# Replacements in a nanobody against the sulfur carrier protein ThiS

Target, ThiS from Saccharospirillaceae: MISIQINQTPVELVARCSVEEALRTVVQTQDGMALAVNGVVVPKSQWHQTLVAHGDELHLFRAVAGG

Starting nanobody, numbered sequentially along the chain: QVQLVESGGGLVQAGGSLRLSCAASGATSILLIMTWFRQAPGKEREFVAAVGSSGSFTTYLPSVKGRFTISRDNAKNTVYLQMSSLKPEDTAVYYCGGQLRYVPSKGAGYIYWGQGTQVTVSS

Structure prediction before any mutation:
């Protein structure tokens, strides 16, 4: 088991997995969302190959154009 | 609901091989990450292997890497653990687990577990 945080909510995962899979345990859809891992933005094209580690802090937020 | 049933355990001599199976039934489409854990007497439950929903990634306990192979047949809703070059220290009850995609009624990160199958490796 490893433990991470997504938007300050603890999430336990059976093992290291991709950020894409980790997010699917918490949210219904990832459309229109952006992600930072330990304060560093990870492009969506890389989510499937970026692994989470125990203690990682994920911040999921809406990617809104302009304002 | 989801049920996970392990099979294929048994007694084997050191150096031997076993193939564990984990048959999933019920609402199996919500099973995202499939895993094997094991627990030896007097020890904490230990991660062995995991495989993602598409089979595109696998993760192994370092001490079993190269000897064990996890695989997944989504058409049969079955996960396998092929164990080779078995050692006495691999003796344990092996548990199949499935971590769900998000389901409101179960909450984030919910895991179904099987009842386990005994593997005993004699020296």
């Amino acid at each position: 088991m490893i433990s991470i945080q997504i938007n300050q909510t603890p999430v336990e995962l059976v093992a290291r997995c991709s950020v894409e899979e980790a997010l699917r345990t918490v949210v219904q859809t990832q459309d229109g969302m952006a992600l930072a891992v330990n304060g560093v933005v990870v492009p969506k094209s890389q989510w499937h190959q970026t692994l989470v580690a125990h203690g990682d802090e994920l911040h999921l937020f809406r990617a809104v154009a302009g304002g | 609901q989801v049920q996970l049933v392990e099979s294929g355990g048994g007694l084997v001599q050191a150096g031997g091989s076993l193939r564990l199976s984990c048959a999933a039934s019920g609402a199996t489409s919500i099973l995202l990450i499939m895993t094997w854990f094991r627990q030896a007497p007097g020890k904490e439950r230990e991660f062995v292997a995991a495989v993602g929903s598409s089979g595109s990634f696998t993760t192994y306990l370092p001490s079993v890497k190269g000897r064990f192979t996890i695989s997944r047949d989504n058409a049969k809703n079955t996960v396998y653990l092929q164990m080779s070059s078995l050692k006495p220290e691999d003796t344990a009850v092996y548990y199949c687990g499935g971590q769900l995609r998000y389901v409101p009624s179960k909450g984030a990160g919910y895991i179904y577990w099987g009842q386990g199958t005994q593997v005993t490796v004699s020296s």

All structures and binding outcomes here are computational predictions, with no experimental measurement behind them.

## L32V

Problem. Classify the predicted effect of L32V on binding as increased, decreased or unchanged.

Solution. Decreased. In the parent sequence, CDR1 residue Leu32 rests against Glu21 and Arg24 of the target's helix. With valine, the complex cannot be modelled reliably. The shorter side chain may fall short of those residues, and leucine stays.

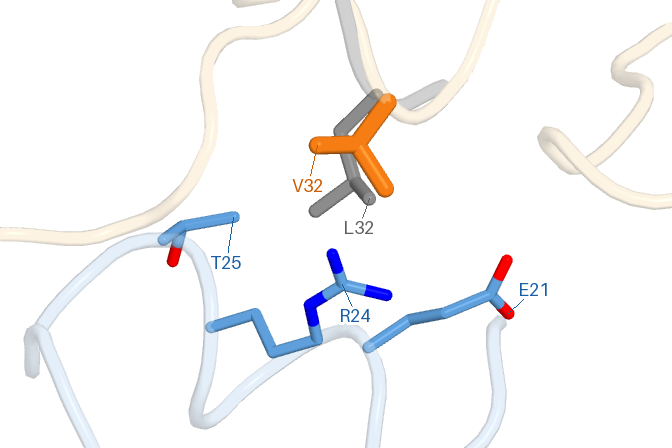
L32V is overlaid on the parent pose near Glu21, Arg24 and Thr25, with the old side chain gray, the new one orange and target residues blue. The close-ups each come from a single predicted structure, whose polar contacts are dashed; a bond that most other predictions lack is treated as absent in the text.

## L32T

Problem. Does L32T reduce the binder's predicted hold on the target?

Solution. Yes, the modelled hold is reduced, so the variant is set aside. Its placement is again uncertain. Threonine is as short as valine and more polar, probably a poor substitute for leucine against the carbon stems of target Glu21 and Arg24.

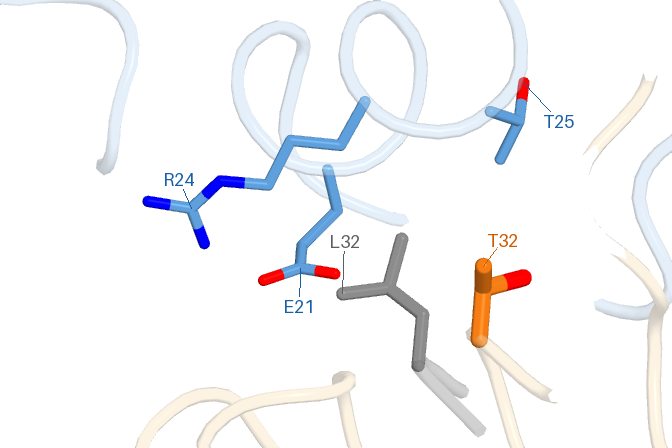
L32T is shown with target Glu21, Arg24 and Thr25.

## L32N

Problem. Is L32N expected to enhance or reduce affinity?

Solution. It is expected to reduce it, and no dependable pose emerges. Asparagine branches where leucine does but ends in a polar amide. Together, the three replacements suggest that this spot needs both reach and a nonpolar tip. Leu32 remains.

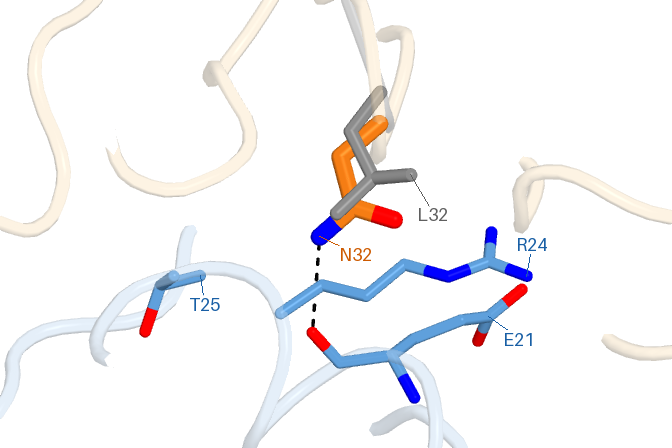
L32N is shown beside target Glu21, Arg24 and Thr25.

## R101Y

Problem. Describe the change in predicted affinity resulting from R101Y.

Solution. Predicted affinity falls. Arg101 in CDR3 lies near target Arg24, so removing its positive charge might seem helpful. Yet the tyrosine variant has no well-defined binding position and is dropped. A broad, rigid ring may fit less easily here than a flexible chain.

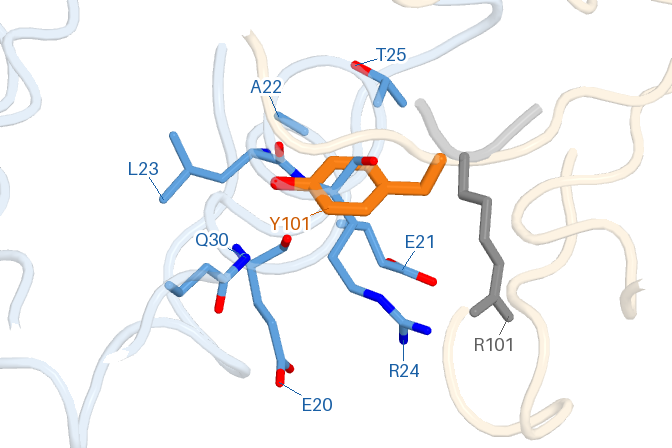
R101Y is overlaid on the parent pose near target residues Glu20 to Thr25 and Gln30.

## Q99M

Problem. Is there any binding benefit from Q99M?

Solution. None; it is a large predicted liability. Gln99 in CDR3 hydrogen-bonds to the backbone of target Glu12 and Val14 and lies against Leu13 and Val14. Methionine is similar in size but lacks the amide, which probably explains why the variant finds no convincing pose. Glutamine stays.

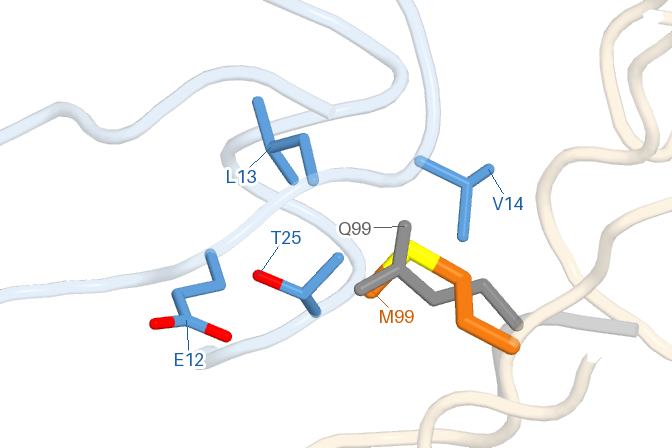
Q99M is shown with target Glu12, Leu13, Val14 and Thr25.

## T35Y

Problem. Does T35Y increase, decrease or preserve predicted binding?

Solution. Predicted binding decreases. Thr35 in CDR1 touches target Val14, as do the binder's Ile33, Gln99 and Ile111. Tyrosine may be too large for such close quarters, though the uncertain model cannot confirm a clash. The parent sequence stands.

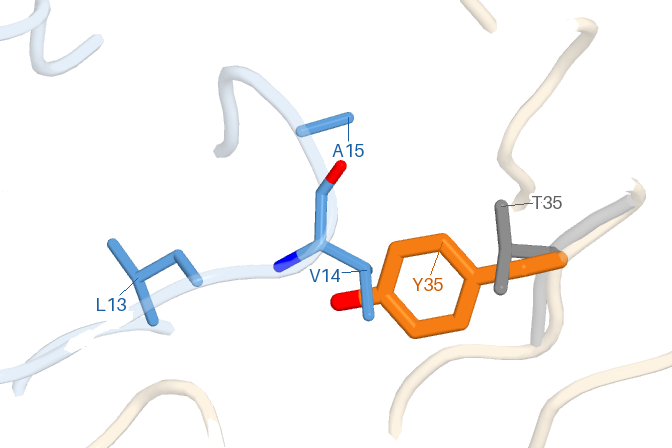
T35Y is overlaid on the parent pose beside target Leu13, Val14 and Ala15.

## Y102F

Problem. Does Y102F loosen the binder's modelled hold?

Solution. No, the predicted hold is essentially unaffected. Like Tyr102, the new CDR3 phenylalanine makes a backbone-to-backbone hydrogen bond with target Arg24 and covers Val26 and Val27; it also reaches Gln28. The hydroxyl appears dispensable, but without a gain the parent sequence keeps tyrosine.

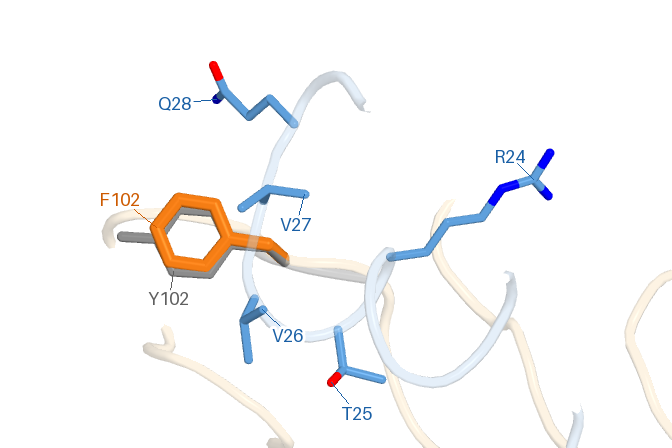
Y102F is shown alongside target residues Arg24 to Gln28.

## A108P

Problem. Is A108P expected to be affinity-enhancing or affinity-reducing?

Solution. It is expected to be strongly reducing and is discarded. Ala108 in CDR3 contacts target Val26, whereas the proline variant cannot be placed with confidence. Proline restricts the backbone and may distort the loop just where binder Gly109 hydrogen-bonds to target Thr25.

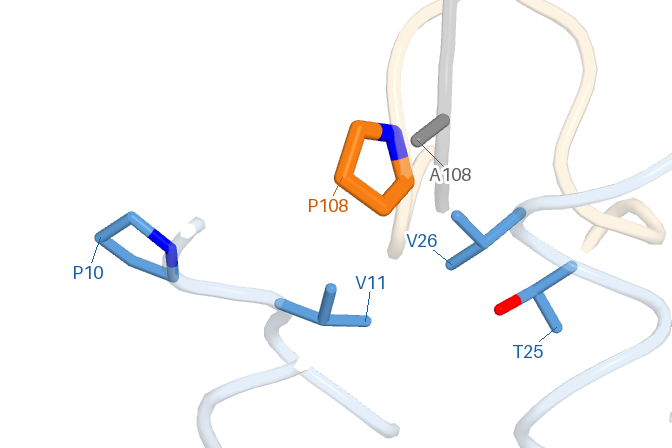
A108P is overlaid on the parent pose near target Pro10, Val11, Thr25 and Val26.

## L100T

Problem. How does predicted affinity change with L100T?

Solution. Predicted affinity rises, and this variant becomes the parent sequence. Leucine and threonine at this CDR3 position both only graze target Thr25. Elsewhere, binder Trp113 gains contact with target Val14, while binder Ala108 leaves target Val26. The benefit may be indirect, perhaps because β-branched threonine favors an extended backbone that repositions the loop.

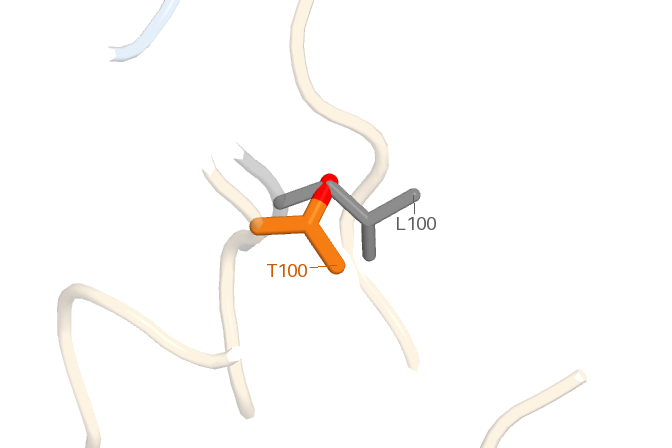
L100T is shown with no target residue close enough to be drawn.

## Y102W

Problem. Does Y102W bring any binding benefit?

Solution. No, it carries a heavy predicted penalty and is rejected. Tyr102 now lies across target Val26, Val27 and Gln28, keeping its backbone bond to Arg24. With tryptophan, the binding arrangement is unresolved. Since phenylalanine is tolerated, the likelier problem is the bulk of the double ring rather than the missing hydroxyl.

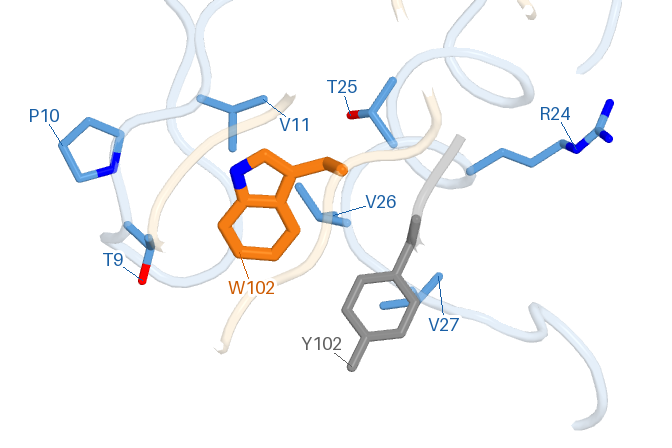
Y102W is overlaid on the parent pose near target Thr9 to Val11 and Arg24 to Val27.

## G109F

Problem. Classify predicted binding after G109F as increased, decreased or unchanged.

Solution. Greatly decreased. Gly109 in CDR3 pairs its backbone with that of target Thr25, while the phenylalanine variant yields no trustworthy pose. Glycine allows close approach and unusual backbone angles, and a side chain could interfere with either. Glycine is retained.

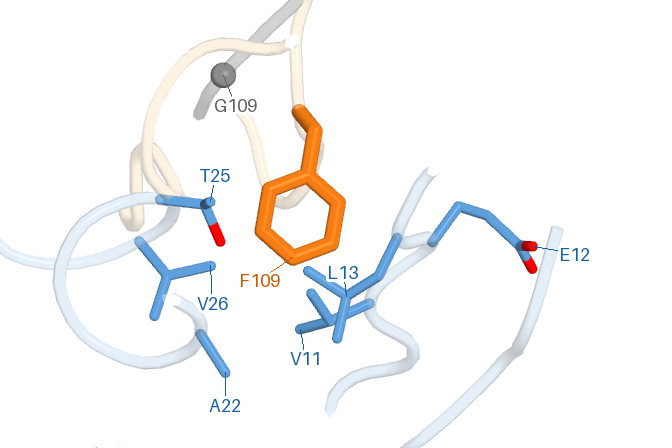
G109F is overlaid on the parent pose near target Val11 to Leu13, Ala22, Thr25 and Val26.

## Y110R

Problem. Does Y110R weaken the predicted grip on the target?

Solution. No, the modelled grip becomes firmer, and Y110R joins L100T in the parent sequence. Neither tyrosine nor arginine at this CDR3 position touches the target consistently. However, binder Ile111 gains contact with target Glu12, and binder Trp113 with target Met1. This suggests a shift in the loop, although the contacts do not reveal why arginine would cause it.

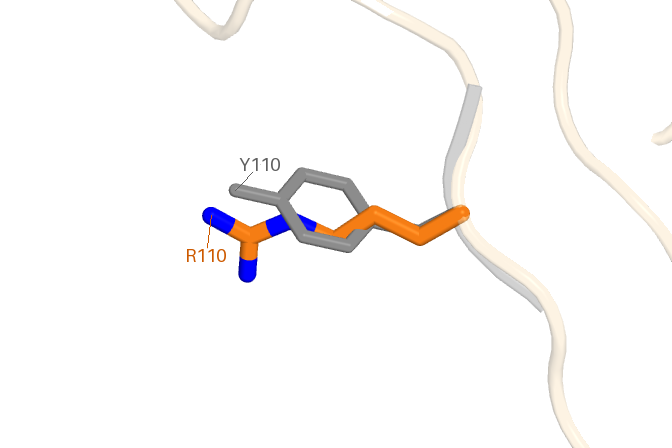
Y110R is shown with no target residue near enough to appear.

## G109K

Problem. Should G109K be expected to enhance or reduce affinity?

Solution. A large reduction is expected, so Gly109 stays. Lysine loses the backbone bond to target Thr25 and makes no lasting contact in exchange. Binder Gln99 also loses its contact with Thr25, and binder Ile111 its contacts with target Met1 and Glu12. That both a ring and a flexible charged chain fare badly suggests a need for glycine itself.

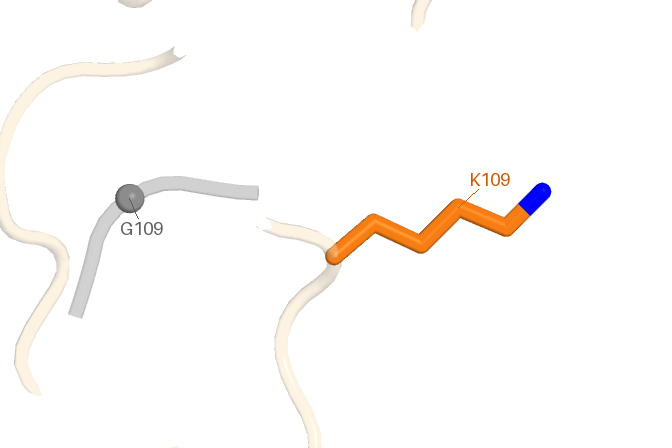
G109K is shown with the old binder laid onto the new pose and no target residue close enough to be drawn.

## R101I

Problem. Describe the effect of R101I on predicted affinity.

Solution. Predicted affinity holds roughly steady, and the replacement is not adopted. Arg101 now just brushes target Arg24 and Thr25, whereas isoleucine settles against Arg24. Binder Tyr102 gains contact with Thr25, but binder Ser56 loses a hydrogen bond to target Glu21, so the changes may cancel. As tyrosine does not help either, the positive charge here seems to cost little.

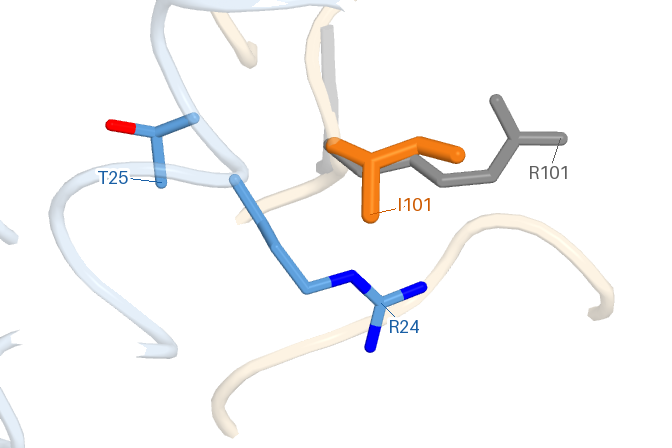
R101I is shown beside target Arg24 and Thr25.

## F57L

Problem. Is any binding benefit gained from F57L?

Solution. Yes, there is a predicted benefit, and F57L enters the parent sequence. Phe57 in CDR2 leans on target Cys17 and Glu21; leucine instead meets Ser18 and Leu51. Binder Ser53 gains a hydrogen bond to Glu21 as binder Ser56 loses one. The smaller, nonpolar side chain plausibly fits well against Leu51 while leaving Ser53 better access to the carboxylate.

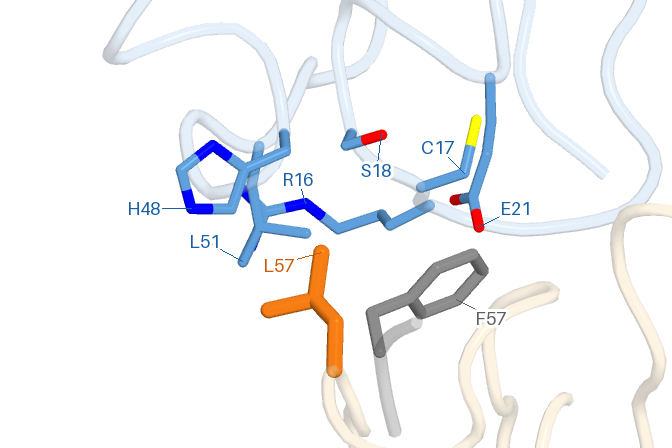
F57L is shown with target Arg16, Cys17, Ser18, Glu21, His48 and Leu51.

## P104R

Problem. Is predicted binding increased, decreased or unchanged by P104R?

Solution. About unchanged, so proline stays. Pro104 in CDR3 sits against target Gln28, which arginine merely skims. Weakening this contact at little cost suggests that it is peripheral.

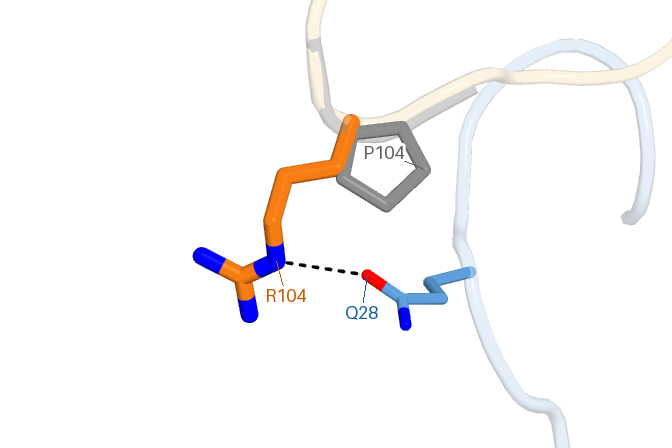
P104R is shown next to target Gln28.

## What the predictions favor against ThiS

The best design carries F57L, L100T and Y110R. Its complex is modelled with confidence, and its predicted binding is far better than that of the starting nanobody.

Final sequence: QVQLVESGGGLVQAGGSLRLSCAASGATSILLIMTWFRQAPGKEREFVAAVGSSGSLTTYLPSVKGRFTISRDNAKNTVYLQMSSLKPEDTAVYYCGGQTRYVPSKGAGRIYWGQGTQVTVSS

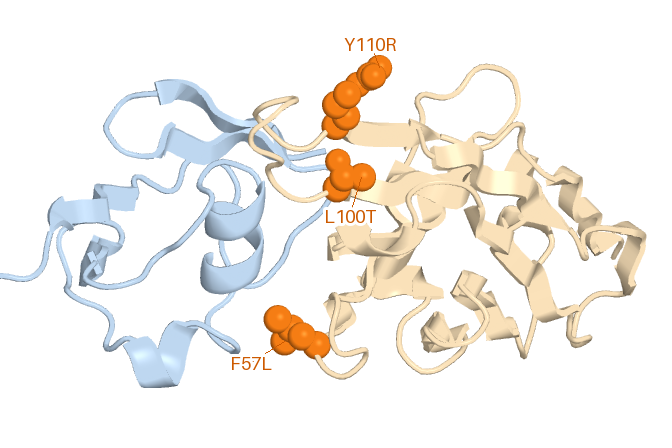
The final complex shows the target in pale blue, the binder in pale orange and the side chains that differ from the start as orange spheres.

The predictions favor a binder that hydrogen-bonds to the target's exposed backbone. Binder position 99 needs an amide for target Glu12 and Val14, and position 109 needs glycine against Thr25. Position 102 bonds through its backbone to Arg24 and suits a single aromatic ring, tyrosine or phenylalanine, over Val26 to Gln28.

Around these anchors, the models prefer moderately sized nonpolar side chains: binder Leu32 against target Arg24, and binder Leu57 against target Ser18 and Leu51. The binder's Ile33, Thr35, Ile111 and Trp113 gather around target Val14, its framework residues Phe37 and Phe47 meet Met1 and Ala15, and its Ser53 bonds to Glu21. Thr100 and Arg110 appear to help indirectly.

In the binder, the predictions argue against short or polar residues at 32, methionine at 99, tyrosine at 35 or 101, tryptophan at 102, proline at 108 and large side chains at 109.